The starting design was an 85-residue, three-helix minibinder set against a MarR family DNA-binding transcriptional regulator from Verrucomicrobiaceae.

Target: MGADLCDLMFRLPEGAEREPLPEGLTRYTGFLVAKAHQRIWTLFSDECKKLGIDVHCGGVLWLLGEEGSMSQQQLGRKLRIDRTTMVKMVDALEKGKLARRKDHPEDRRVYLVEITPAGRKVLAALQKVGDQMEKKLLIGFTEDERILIRRALLALAG

Starting design: MSAEEKYERFLDLMEEANDYLERIGKAMERKGAPEAAQEDLRKMARIFRRYAQYKALVAPEASEEEILRVEIFIAMLKEMLREVQ

The binder's second helix made most of the contacts, spanning the target's N-terminal region around F10 and a separate stretch from K136 to E145. Helix 1 lay beside that stretch, while helix 3 covered target M9 and F10. All structures and changes in binding here were computed, not measured.

The first candidate changed I to E at position 47 and L to P at 57, both in helix 2. I47 had touched target A3, C6 and D7, and L57 target L43, K136 and L137. Predicted binding trailed that of the starting design, which remained the incumbent, or best so far. No reliable pose emerged, perhaps because glutamate repelled target D7 or proline disrupted the helix.

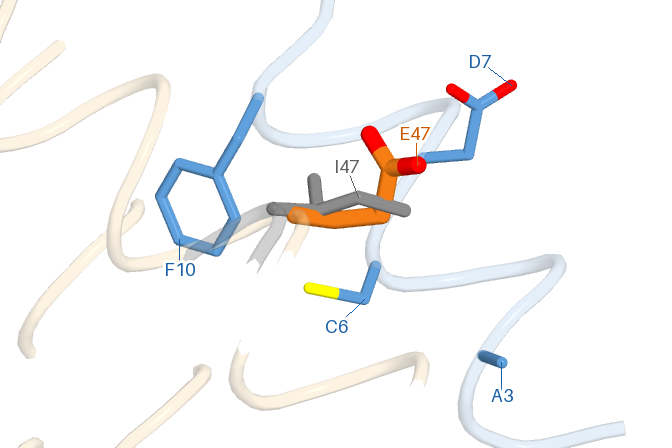
I to E at 47 near target A3, C6 and D7, with the old side chain gray, the new orange and target residues blue. Only one of the repeated predictions is pictured each time, with dashes for its possible hydrogen bonds; the description keeps to bonds found in a majority of the models.

Next came R to Y at position 49 and V to F at 58, also in helix 2. R49 had contacted target G140 and F141 and formed a salt bridge with E145, while V58 grazed target R39. Against the incumbent, modelled binding was judged worse. The complex could not be placed with confidence, though losing the salt bridge was a plausible cause.

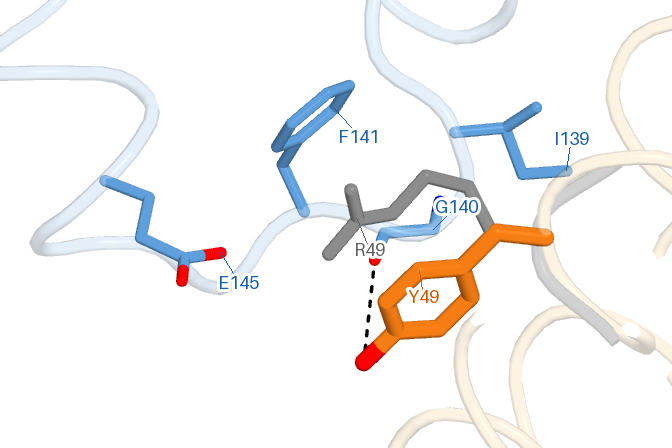
R to Y at 49 near target G140, F141 and E145.

Another candidate spanned all three helices: E to R at position 15, and F to L at 48 and 73. E15 had paired with target R146, F48 had touched target F10, and F73 target C6, M9 and F10. This set roughly matched the incumbent in the predictions and was not kept. R15 met target I139, and both leucines still reached target F10, suggesting that contact tolerated nonaromatic partners.

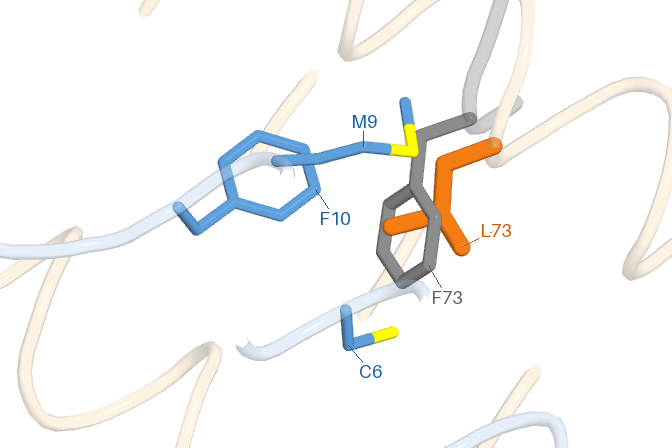
F to L at 73 near target C6, M9 and F10.

N to V at position 18, in helix 1, replaced a residue that touched target G140 and hydrogen-bonded to the F141 backbone. Predicted binding far surpassed the incumbent's, and the replacement was kept. Valine rested against target G140 and T142, so this loop apparently favored a compact nonpolar neighbor over the hydrogen bond.

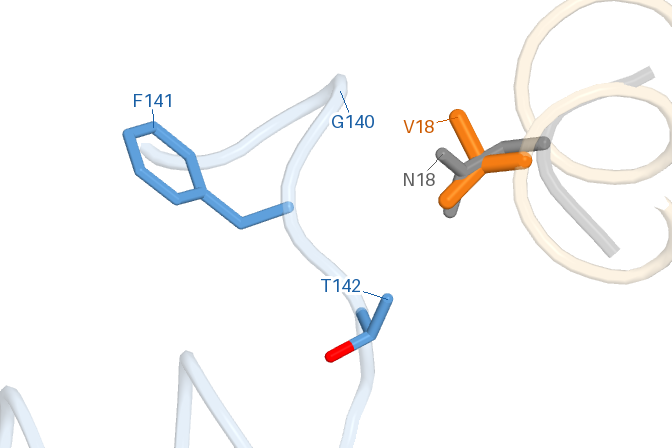
N to V at 18 near target G140, F141 and T142.

Q to R at position 38 came with V to D at 58. Q38, in helix 2, had no steady target contact, and V58 only brushed target R39. Computed binding was judged better, and both were carried forward. D58 formed a salt bridge with target R39 while R38 found no lasting partner, making the bridge the likelier explanation, though neither replacement was tested alone.

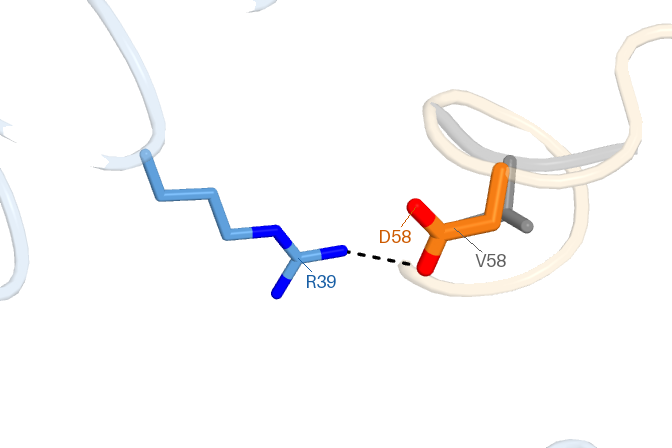
V to D at 58 near target R39.

Y to F at position 51 removed the hydroxyl from a helix 2 ring lying against target F10. The candidate was predicted to roughly match the incumbent, so tyrosine stayed. Phenylalanine kept the contact, implying that the hydroxyl contributed little.

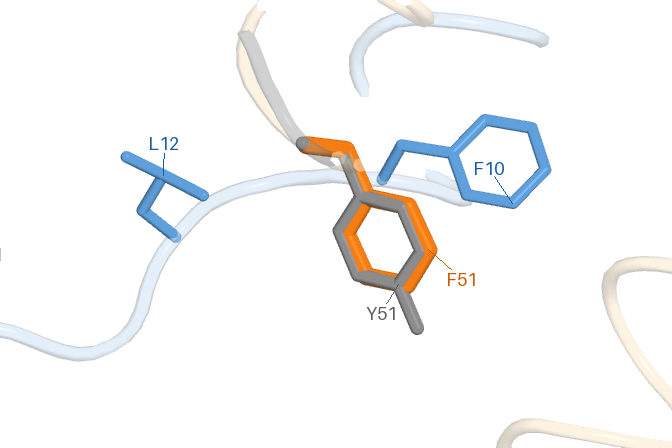
Y to F at 51 near target F10 and L12.

L to E at position 57 altered the residue nestled against target L43, K136 and L137. Expected binding fell far behind the incumbent's. There was no dependable pose, but a charge probably suited this largely greasy patch poorly.

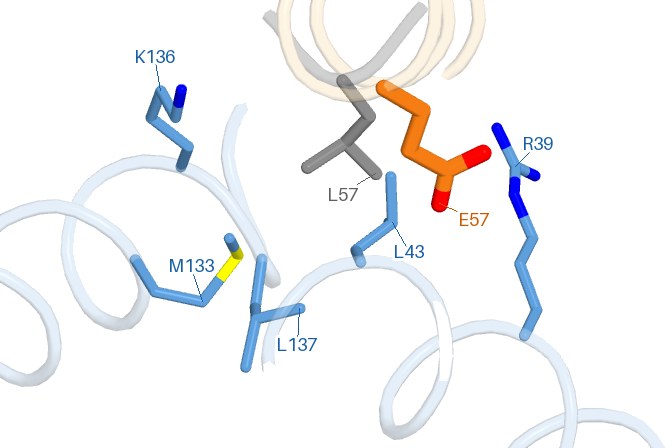
L to E at 57, overlaid on the earlier design's pose, near target L43, K136 and L137.

R to Y at position 49 was then paired with A to T at 52. R49 had engaged target G140, F141 and E145, while A52 skimmed target I139 and G140. Modelled binding was judged far worse. Y49 retained only target G140, T52 remained marginal, and binder V18, R50 and Q53 lost contacts. Removing arginine may have loosened the surrounding interface, although threonine could have contributed.

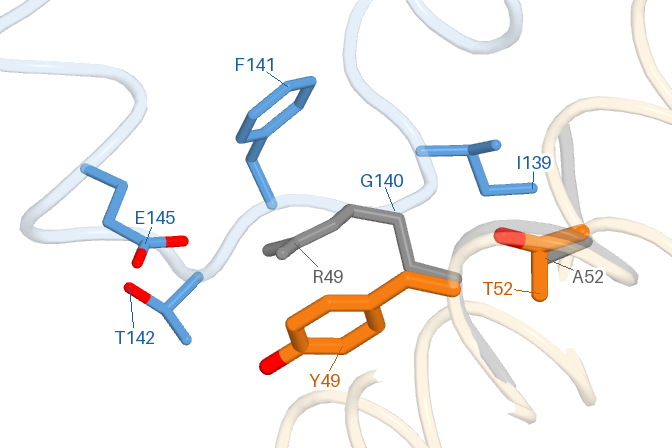
R to Y at 49 and A to T at 52 near target I139, G140 and E145.

D to W at position 58 replaced the salt-bridge partner of target R39. It underperformed the incumbent in the predictions. Tryptophan lay against target R18 and R39, but that packing seemed a poor exchange for an opposite charge.

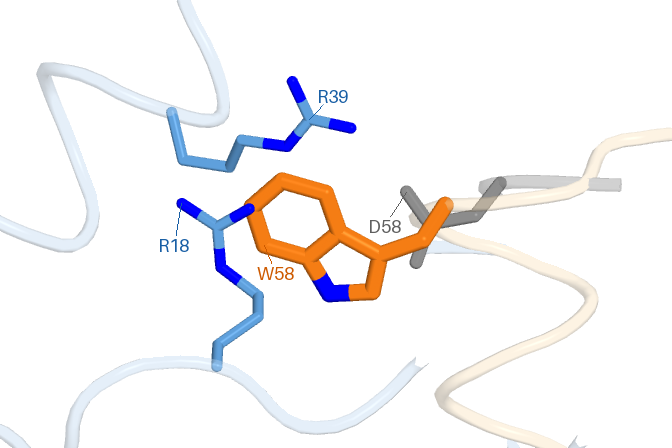
D to W at 58 near target R18 and R39.

I to V at position 47 came with F to Y at 48. I47 had covered target A3, C6 and D7, and F48 target F10. Predicted binding trailed the incumbent's by a wide margin. V47 no longer reached target A3, Y48 still met target F10, and binder E8 lost its bridge to target K135. Thinner packing or a poorly accommodated hydroxyl might have been responsible.

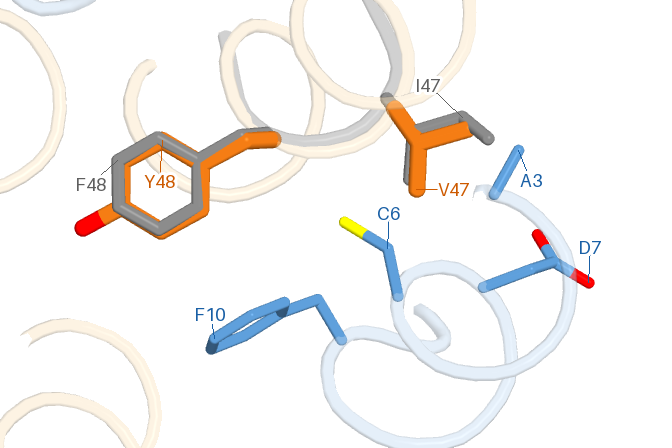
I to V at 47 and F to Y at 48 near target A3, C6, D7 and F10.

The next candidate combined E to D at position 22, Y to F at 51 and Q to M at 53. E22, in helix 1, had touched target T142 near the like-charged D144. Y51 had met target F10, and Q53 had hydrogen-bonded to the target backbone at L137 and I139. Computed binding was judged better, and all three joined the incumbent. D22 kept target T142 without crowding D144, F51 added target L12, and M53 settled against target F141. Reduced repulsion and added nonpolar contact may both have helped.

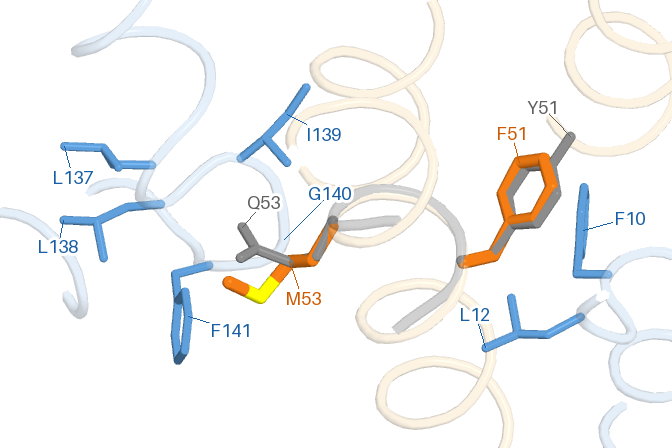
Q to M at 53 and Y to F at 51 near target F10, L12 and F141.

Y to F at position 7, R to Q at 49 and A to L at 56 followed. Y7, in helix 1, had grazed target K136, R49 had held target G140, F141 and E145, and A56, in helix 2, had sat against target K136 and I139. The set was predicted to underperform the incumbent badly. F7 leaned on target K136 and L56 added target L137, but Q49 kept only target G140. Arginine's lost contacts were again suspect, as was extra bulk at 56.

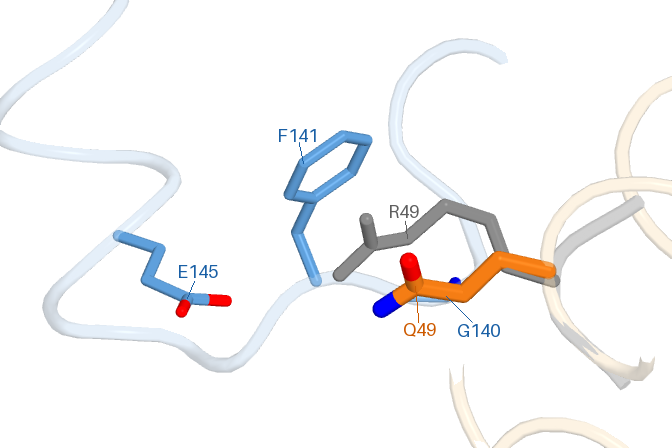
R to Q at 49 near target G140, F141 and E145.

A to P at position 52 accompanied M to F at 53. A52 had scarcely reached target I139, and M53 had rested on target F141. Modelled binding fell short of the incumbent's. P52 met target I139 and F53 spread across target L138 to F141, but binder R49 and R50 lost contacts. Proline or the larger ring may have distorted how helix 2 sat.

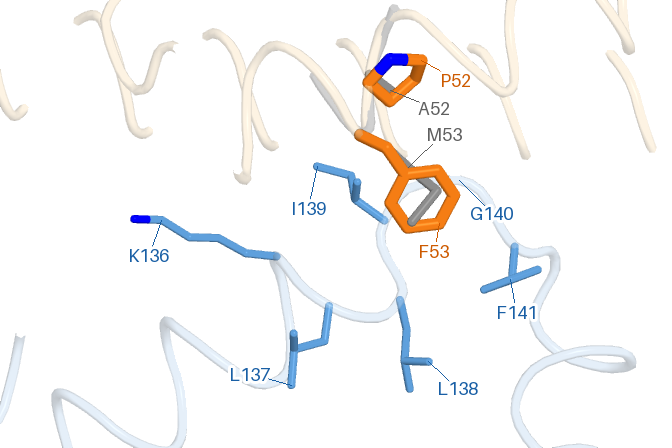
M to F at 53 and A to P at 52 near target L138 to F141.

Another candidate changed V to N at position 18, M to W at 53 and A to I at 56. V18 had touched target G140 and T142, M53 target F141, and A56 target K136 and I139. Predicted binding was judged much worse. N18 lost target T142, and although W53 and I56 kept their packing partners, binder E8 and L11 shed contacts. Undoing the valine probably hurt, and added bulk may have displaced helix 1.

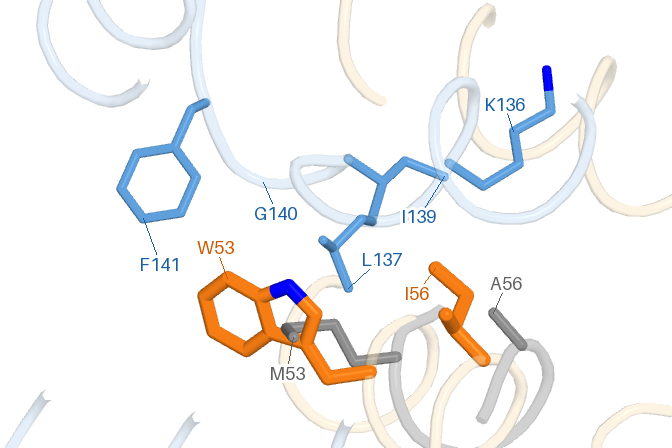
M to W at 53 and A to I at 56 near target K136, I139 and F141.

F to L at positions 48 and 51 came with R to I at 50. Both rings had touched target F10, F51 and R50 had met target L12, and R50 had formed salt bridges with target D7 and E17. The computed result put this set below the incumbent. L51 kept its partners, but I50 retained only target L12, and L48 merely brushed target F10. The missing bridges were a likely cost.

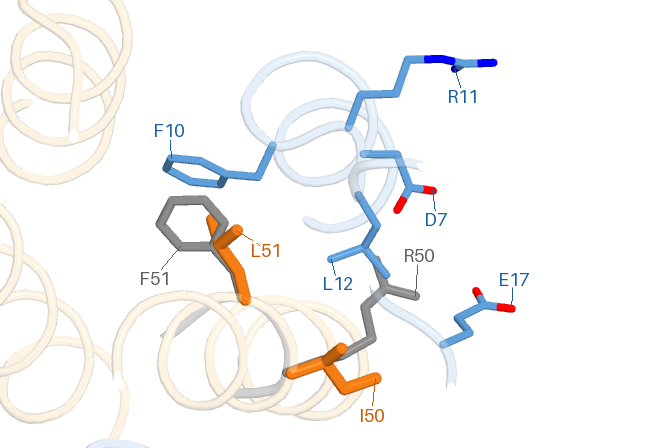
R to I at 50 and F to L at 51 near target D7, F10, L12 and E17.

F to S at position 48 replaced a ring resting on target F10. Expected binding lagged behind the incumbent's. Serine hardly reached target C6 and F10, and was presumably too small and polar to fill the space.

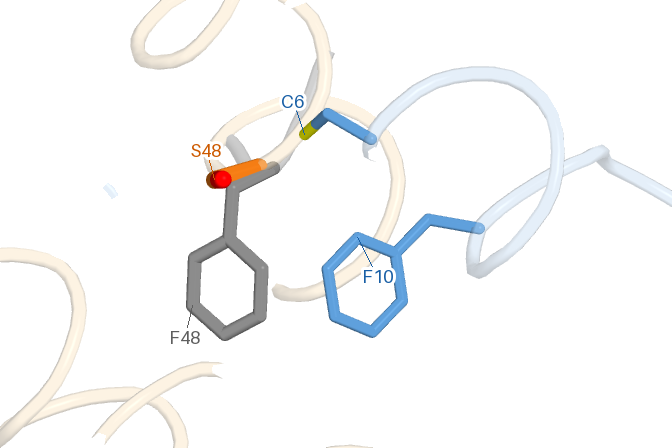
F to S at 48 near target C6 and F10.

F to M at position 51 was combined with Y to P at 54. F51 had contacted target F10 and L12, and Y54 target L12, P13 and A16. Modelled binding was judged far worse. No trustworthy pose emerged; proline may have disrupted helix 2, and both aromatic rings were gone.

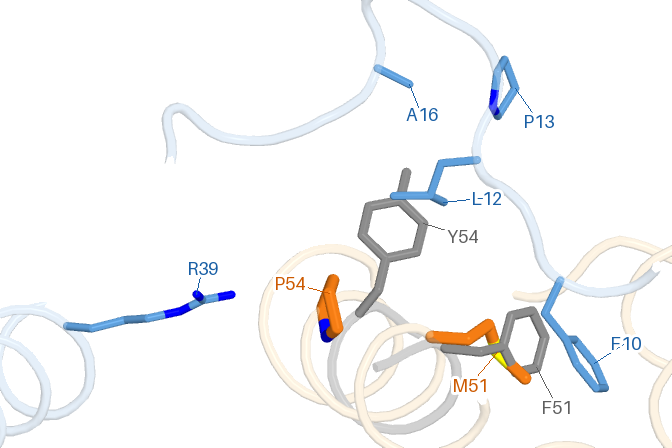
Y to P at 54 and F to M at 51 near target F10, L12, P13 and A16.

The best design overall carried N to V at 18, E to D at 22, Q to R at 38, Y to F at 51, Q to M at 53 and V to D at 58. It was predicted to bind far better than the starting design, with a confidently modelled interface.

Final design: MSAEEKYERFLDLMEEAVDYLDRIGKAMERKGAPEAAREDLRKMARIFRRFAMYKALDAPEASEEEILRVEIFIAMLKEMLREVQ

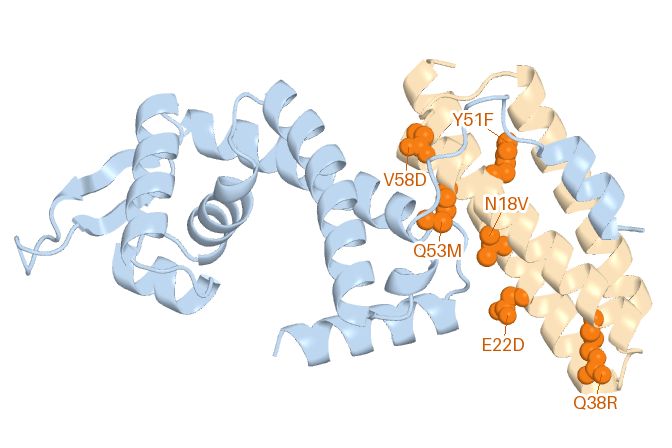
The final complex, with the target pale blue, the binder pale orange and side chains that differ from the start as orange spheres.

The predictions favored a binder whose second helix carried the interface. Its nonpolar anchors were I47 against target A3 and C6, F48 and F51 around target F10, Y54 beside target L12 and P13, and L57 against target L43 and L137. Tyrosine served about equally at 51, and leucines at 48 and 73 were tolerated in one combination. Along the target's G140 to T142 loop, valine at binder position 18 gave the clearest gain, while D22 and M53 were favored only as part of a group.

Around that core, the predictions favored complementary charges: binder R49 facing target E145, binder R50 facing target D7 and E17, and binder D58 facing target R39. They argued against an acid at 57, a small polar residue at 48 and tryptophan at 58. On evidence from combined replacements only, they also disfavored proline in helix 2, bulk at 56, large rings at 53 and losing the arginine at 49 or 50.